Q: The target is the beta subunit of a C-deglycosylation enzyme from Alteromonadaceae, or possibly one domain of it: MTLEASVIKDDAVRSTPSGYEVDVRIAWYRSLPIACLENLSVSINEQQFTADQISIRVNDILIPVNKAGELLDEWWFTQDPITAILPTSSPLSSGETATVNVSLATRIPYIIIGPDTALVQRTDVSKEVTIQ

The starting minibinder has 94 residues: LNVEELEELIEREEGVDAHVFEFPNFLVVVGHLRDNERGRDLYDYDDYDNTVDLIIYIGEDGDFRVSQYGDVVLSEDAMIRIARRVIRIVRRYQ

The two are predicted to dock like this:
């Protein structure tokens, strides 16, 4: 299975004046509503970013990732990443290398495993990248 | 249960992208199937056209259930036939 290999591409991480942007692709065979993103955390080297620190940009919408459940009509398409916004005062510079770890939980709404309970897939990816 | 080995075995033998989820009393195998009668436009973002997920719930003692989700609807006979082939692989692996 190669779903995890596509979550973070080689050029997914950019340095910005206020921190990082990380392009994150869906870890599933089908596009799903953004509301199906149940958790997201990212680390870059030793620096950890938890869901309460992360905003996402999908299309032209910027929201805290903890409010992804409010985006019932926006889709995470298999061909399009969403962008995680990671605030830090000391981002690495373009051209530096880093280890990026992404943990996400994705609800698969059409796979029912119990009463009112859809399957939640948990995905952990670790990748060496060059900061863009 | 080595889920990754089982996924690779299913993919190799059936040519189906597979994802396996383990639960205390059953497994769920999700197969991502394509209808090859319609070619896909490689630049088209609507990648799930002509595809269907086959969801196979595999219990103890030969029990199983299957459902499907997607653009394409498989006949009941096709669903069952594919599920039985996958179940044979799972049983052999275990």
């Amino acid at each position: 299975m190669t779903l995890e290999a596509s979550v973070i591409k080689d050029d997914a991480v950019r340095s910005t004046p206020s921190g990082y942007e990380v392009d994150v692709r869906i870890a599933w065979y089908r596009s799903l509503p953004i509301a199906c993103l149940e958790n997201l955390s990212v680390s870059i080297n030793e620096q950890q970013f938890t869901a309460d620190q992360i905003s996402i940009r999908v299309n032209d919408i910027l929201i805290p990732v903890n409010k992804a459940g409010e985006l019932l009509d926006e889709w995470w398409f298999t061909q399009d990443p969403i962008t995680a916004i990671l605030p830090t005062s000391s981002p690495l510079s373009s051209g530096e290398t880093a280890t990026v770890n992404v943990s996400l939980a994705t609800r698969i709404p059409y796979i029912i495993i119990g009463p009112d309970t859809a399957l939640v897939q948990r995905t952990d990816v670790s990748k060496e990248v060059t900061i863009q | 249960l080595n889920v990754e080995e089982l996924e690779e075995l299913i993919e190799r033998e059936e040519g189906v992208d597979a994802h396996v989820f383990e639960f205390p009393n059953f497994l769920v195998v999700v197969g991502h199937l394509r209808d090859n009668e319609r070619g896909r436009d490689l630049y088209d973002y609507d990648d799930y056209d002509n595809t269907v997920d086959l969801i196979i719930y595999i219990g103890e003692d030969g029990d199983f259930r299957v459902s499907q989700y997607g653009d394409v609807v498989l006949s009941e006979d096709a669903m069952i036939r594919i599920a039985r082939r996958v179940i044979r692989i799972v049983r052999r692996y275990q």

Where do they meet?

A: All structures and outcomes here are computed, not measured. The binder's sheet covers target W28, Y29, R30, Y110 to I113, L119 and Q121. Binder H19, F21, F23, V30 and I55 lie against this largely hydrophobic surface. Binder T51, D53 and Y69 surround target R30, and binder Y57 hydrogen-bonds to the target backbone.

Q: What does the binder mutant H19->F/F23->M/V52->E/Y69->R do?

A: Predicted affinity falls sharply, and no reliable pose emerges. On strand 4, arginine replaces a ring resting on target R30 and Y110. Charge repulsion is plausible, but four mutations share the result.

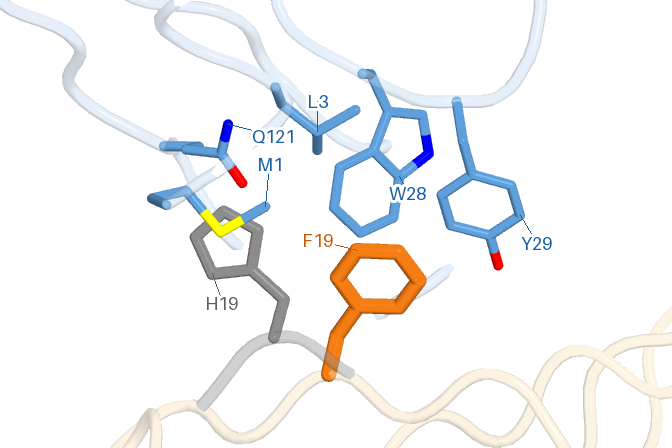
H19->F near target W28, Y29 and Q121, with the old side chain gray, the new orange and target residues blue. Each close-up shows one of several predicted models, with close polar atoms joined by dashes; the text counts only contacts that most of the models share.

Q: And D17->I/A18->L/I55->M/Y69->L?

A: It is predicted to diminish binding greatly. Binder I55, on strand 3, and Y69 both originally touch target Y110, so their shapes may matter, though the mutant's placement is too uncertain to tell.

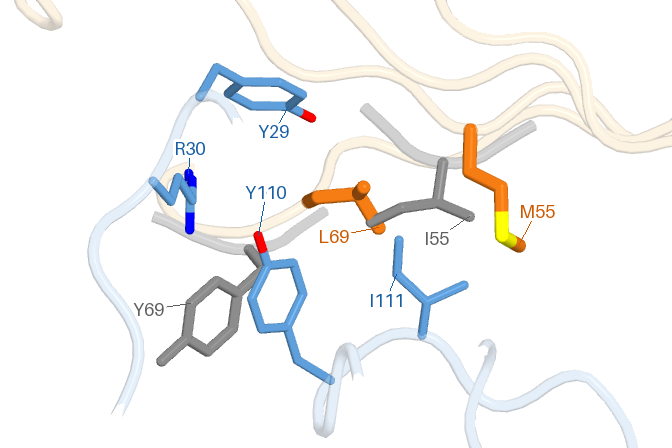
Y69->L and I55->M beside target R30, Y110 and I111.

Q: What about D17->L/Y57->R/Y69->D/D71->N?

A: Predicted affinity falls steeply, with no dependable pose. Losing two interface tyrosines may outweigh any attraction between the new aspartate and target R30.

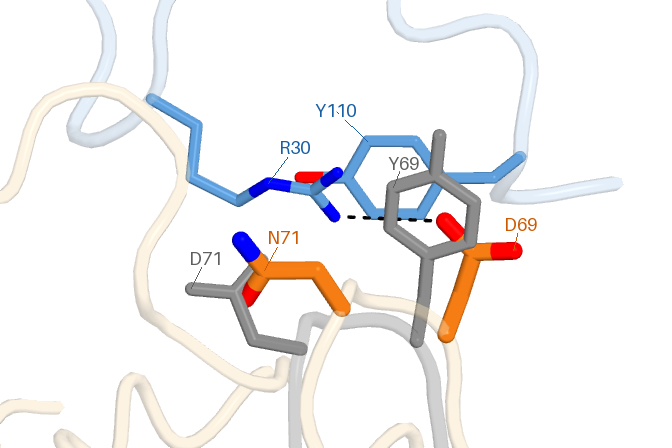
Y69->D and D71->N with target R30 and Y110.

Q: How does D17->N/H19->W, on strand 1, fare?

A: Predicted affinity holds about level, so the start remains the incumbent. Tryptophan keeps histidine's contacts with target W28 and Y29 and hydrogen-bonds to the backbone of target M1. However, binder N17 leaves target Y29, and binder T51 loses its backbone bond to target R30. Gains and losses may cancel.

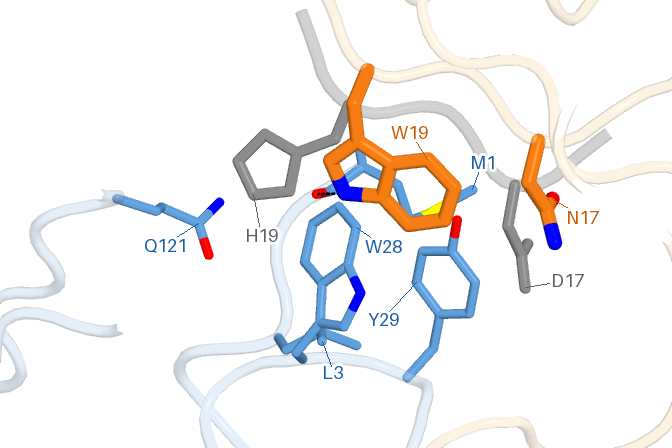
H19->W and D17->N near target M1, W28 and Y29.

Q: What follows from E7->D/F23->I/V30->I/Y57->M?

A: A large fall in predicted affinity. Binder I30 preserves valine's contacts, but I23 no longer reaches target L119. Methionine, lacking a hydroxyl, gives up Y57's bond to the backbone of target I112. Either loss could contribute.

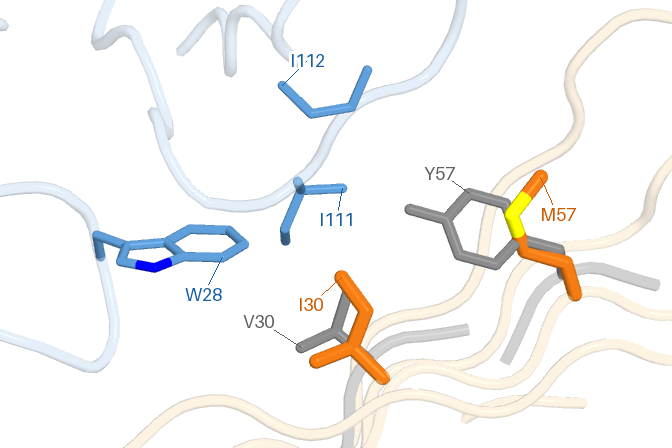
V30->I and Y57->M with target W28, I111 and I112.

Q: And E11->Q/D53->I?

A: Predicted affinity falls a long way, leaving no trustworthy pose. Binder E11, on helix 1, only grazes target M1. D53, on strand 3, forms a salt bridge with target R30 and a hydrogen bond with target Y110. Isoleucine can do neither, making it the likelier cause.

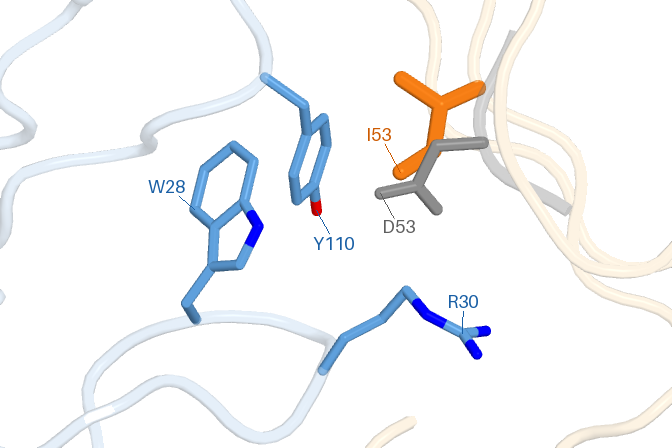
D53->I among target W28, R30 and Y110.

Q: What does F21->L/Y57->E do?

A: The pair is predicted to diminish binding. On strand 1, F21 spans target W28, L119 and Q121, whereas the smaller leucine reaches only L119. Binder Y57's hydrogen bond goes too. A new salt bridge from binder D71 to target R30 apparently cannot compensate.

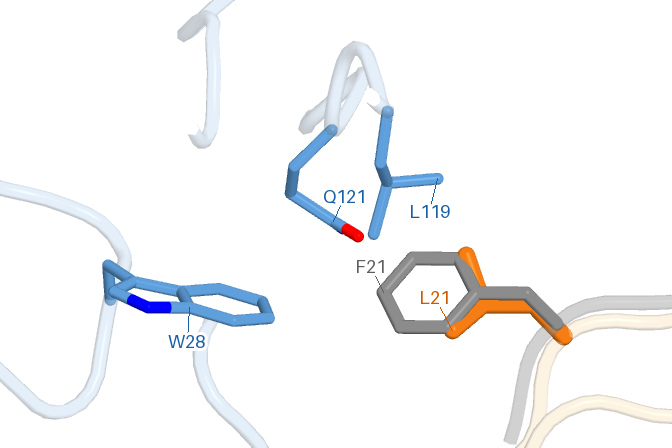
F21->L against target W28, L119 and Q121.

Q: How about E11->L/A18->E/Y45->Q/D53->T?

A: Predicted affinity falls heavily, and the binder cannot be placed reliably. Three of these positions are peripheral, so suspicion again rests on removing D53's charge beside target R30.

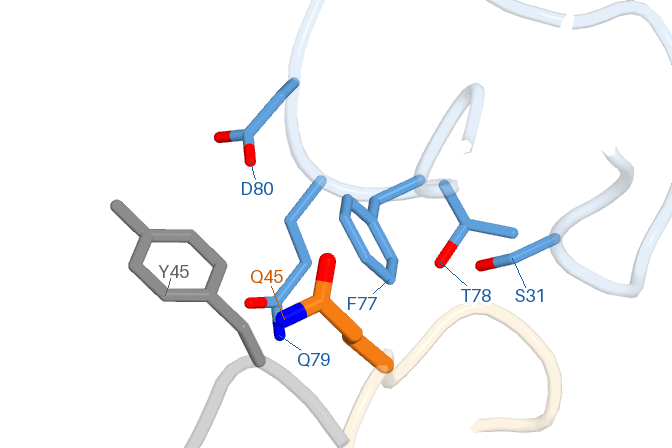
Y45->Q near target T78, Q79 and D80.

Q: And A18->E/F23->L, both on strand 1?

A: This is predicted to diminish binding severely, with no settled pose. Leucine may cover target I113 and L119 less well than phenylalanine, or glutamate may fit poorly where alanine just brushes target Y29.

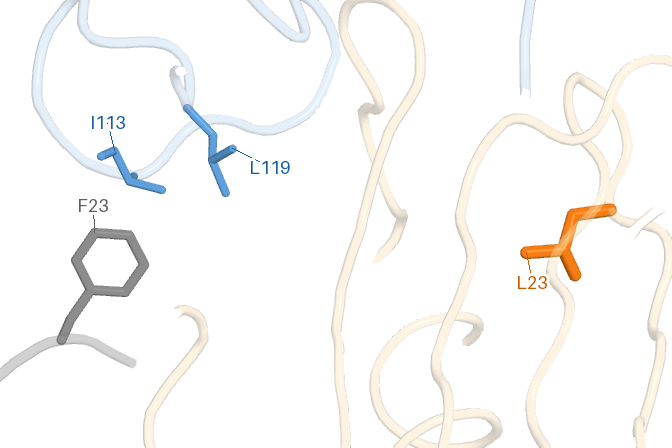
F23->L, overlaid on the earlier pose, with target I113 and L119.

Q: What happens with F21->M/D44->Q/Y48->S/G70->E?

A: Predicted affinity falls far, and the pose is unresolved. Only F21 has substantial target contacts beforehand, so its ring may be missed, although replacing glycine on strand 4 could also strain the binder.

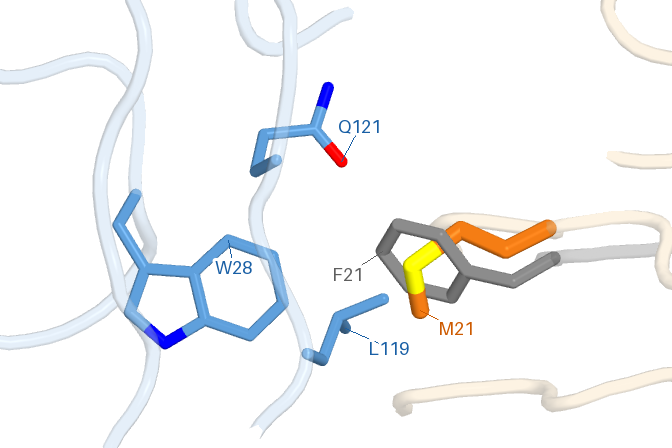
F21->M beside target W28, L119 and Q121.

Q: What of H32->M/G70->W?

A: Predicted affinity falls. Methionine on strand 2 still touches target Y29, while tryptophan finds no lasting partner. Binder V30 loses target W28 and binder Y69 loses target R30, suggesting a disturbed fit.

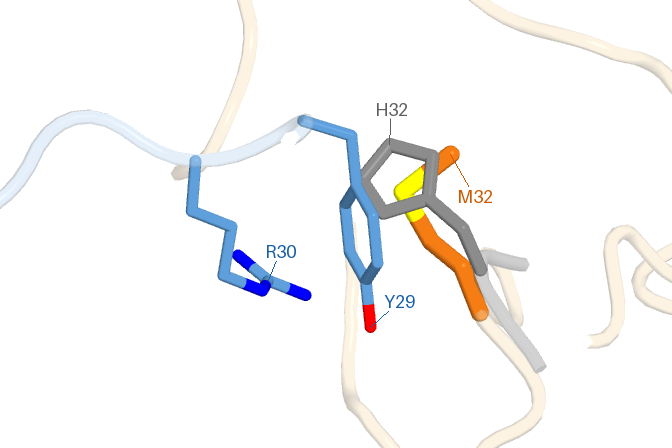
H32->M next to target Y29 and R30.

Q: And F21->V/Y45->F/D53->N/Y57->M?

A: Together they are predicted to diminish binding greatly. Valine loses target W28 and Q121, neutral asparagine touches target R30 without a salt bridge, and methionine trades the bond to target I112 for contact with I113. Binder T51's hydrogen bonds also vanish, so no single cause stands out.

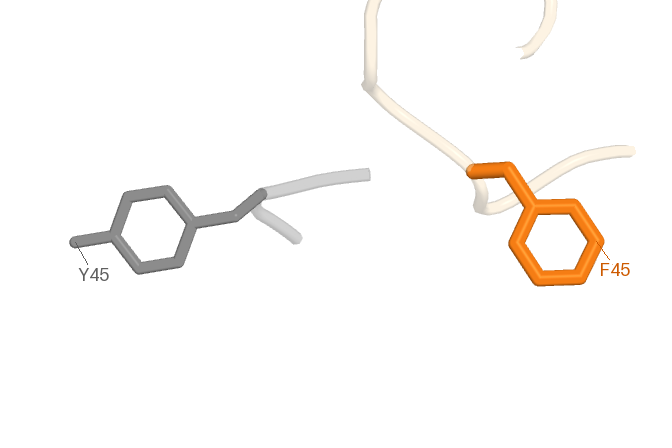
Y45->F, with the old binder overlaid on the new pose and no target residue near enough to draw.

Q: What does Y45->K/V52->K do?

A: Predicted affinity falls. Both positions lie at the fringe, and the contacts explain little beyond binder D17 leaving target Y29. Added positive charge near target R30 may be unfavorable.

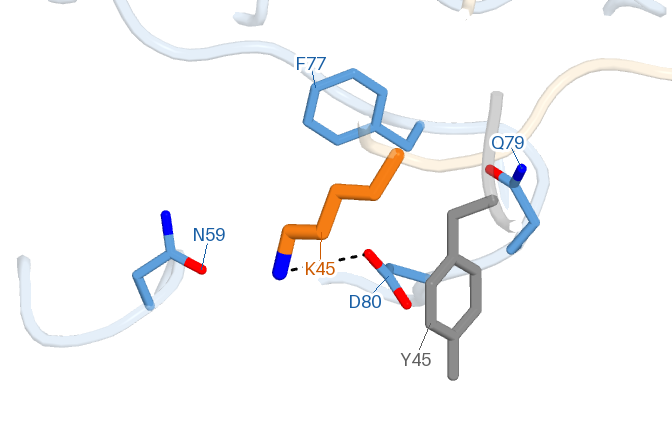
Y45->K near target F77, Q79 and D80.

Q: How does T51->S/D63->S fare?

A: Predicted affinity rises, and this mutant becomes the incumbent. S51, on strand 3, keeps a hydroxyl and both hydrogen bonds to target R30, while position 63, on strand 4, stays off the interface. Binder H19 gains a hydrogen bond to target Q121, and binder V30 reaches target Y29. The sheet may seat better, but neither mutation is isolated.

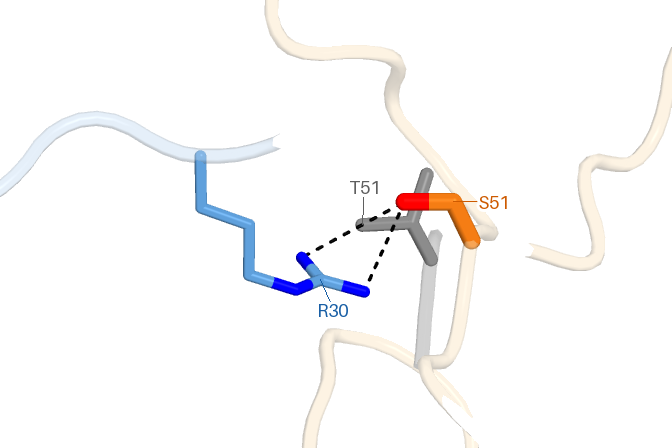
T51->S beside target R30.

Q: On that background, what about E11->L/H19->Y/Y45->E/S51->D?

A: Predicted affinity is about unchanged, and the incumbent stays. Aspartate swaps serine's hydrogen bonds for a salt bridge to target R30. Tyrosine adds contact with target W28 but loses the bond to target Q121. These look like even trades.

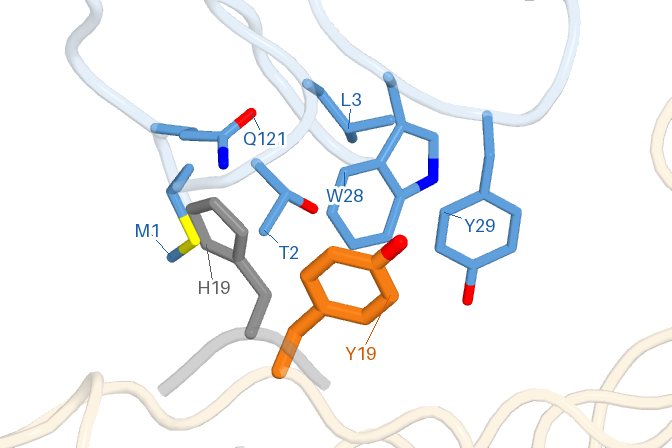
H19->Y among target L3, W28, Y29 and Q121.

Q: And N2->D/H19->M/R34->E/Y93->L?

A: This mutant is predicted to boost binding and takes over as incumbent. Only position 19 touches the target: flexible methionine lies against target Y29 and Q121, giving up histidine's hydrogen bond and its contact with target L3. The contacts do not clearly explain the gain, and the other mutations may contribute through fold or charge.

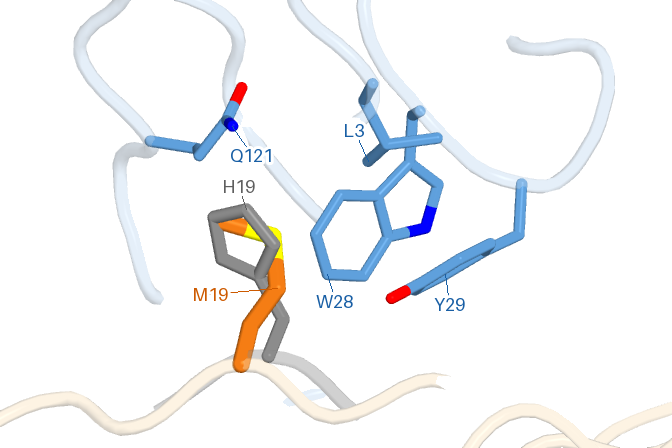
H19->M with target L3, W28, Y29 and Q121.

Q: What do the loop mutations P24->E/G39->T/D41->R/Y45->L do?

A: They leave predicted affinity much the same and are not kept. None of these positions engages the target consistently, before or after, which may explain the tolerance.

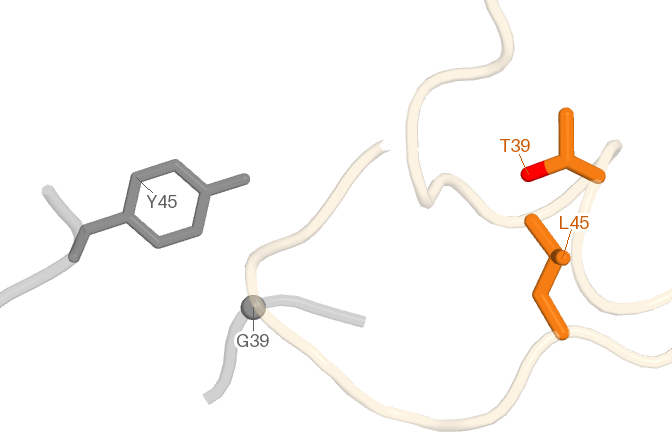
Y45->L and G39->T, with the old binder overlaid on the new pose and no target residue near enough to draw.

Q: What about D53->E/Y69->Q?

A: Predicted affinity falls. The longer glutamate keeps the salt bridge to target R30 but loses target Y110. Q69 makes a backbone hydrogen bond to target R30 in place of ring packing, and binder F21 loses target W28. Charge alone seems insufficient here.

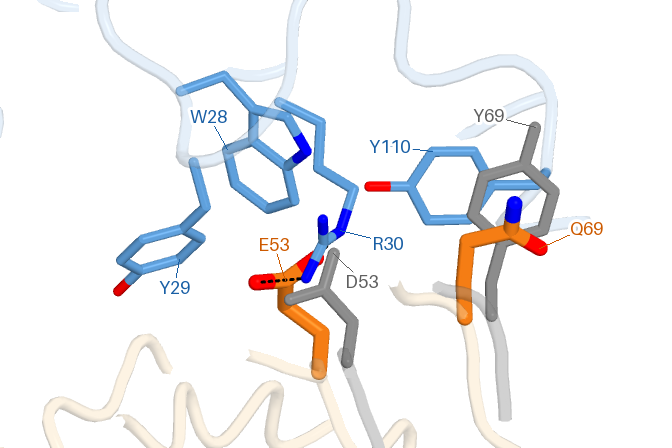
D53->E and Y69->Q around target Y29, R30 and Y110.

Q: And F26->A/V28->A/Y57->F/Y69->L?

A: It is predicted to diminish binding drastically, without a credible pose. The alanines trim strand 2 near target I113, phenylalanine lacks the hydroxyl for target I112's backbone, and leucine removes the ring beside target R30. Any of these could matter.

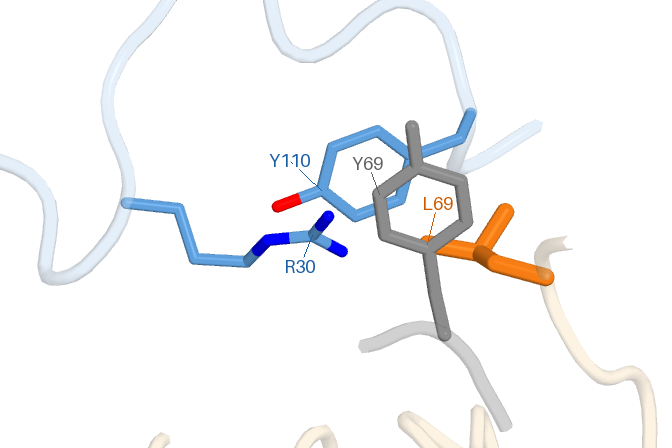
Y69->L with target R30 and Y110.

Q: Which design comes out best?

A: The one carrying N2->D/H19->M/R34->E/T51->S/D63->S/Y93->L, with a confidently modelled interface and predicted affinity far above the start: LDVEELEELIEREEGVDAMVFEFPNFLVVVGHLEDNERGRDLYDYDDYDNSVDLIIYIGEDGSFRVSQYGDVVLSEDAMIRIARRVIRIVRRLQ

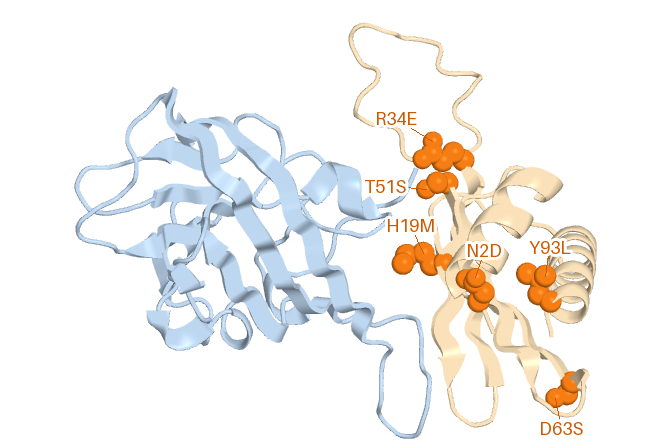
The final complex, with the target pale blue, the binder pale orange and mutated side chains as orange spheres.

Q: What does this target want from a binder?

A: The predictions favor aspartate at 53, linking target R30 and Y110, with binder Y69 against both. Binder S51 and D71 add a hydrogen bond and a salt bridge to that arginine. They also favor Y57's hydroxyl for the target I112 backbone, phenylalanines at 21, 23 and 26 over target W28, L119 and I113, and aliphatic V30 and I55 alongside. Binder D17, H32 and M19 meet target Y29, and position 19 appears to accept several bulky side chains.

They disfavor neutralizing D53, replacing the interface phenylalanines or tyrosines, and probably adding positive charge near target R30, while loop positions clear of the target seem freer. Because every mutant combines mutations, these single-position preferences remain inferences.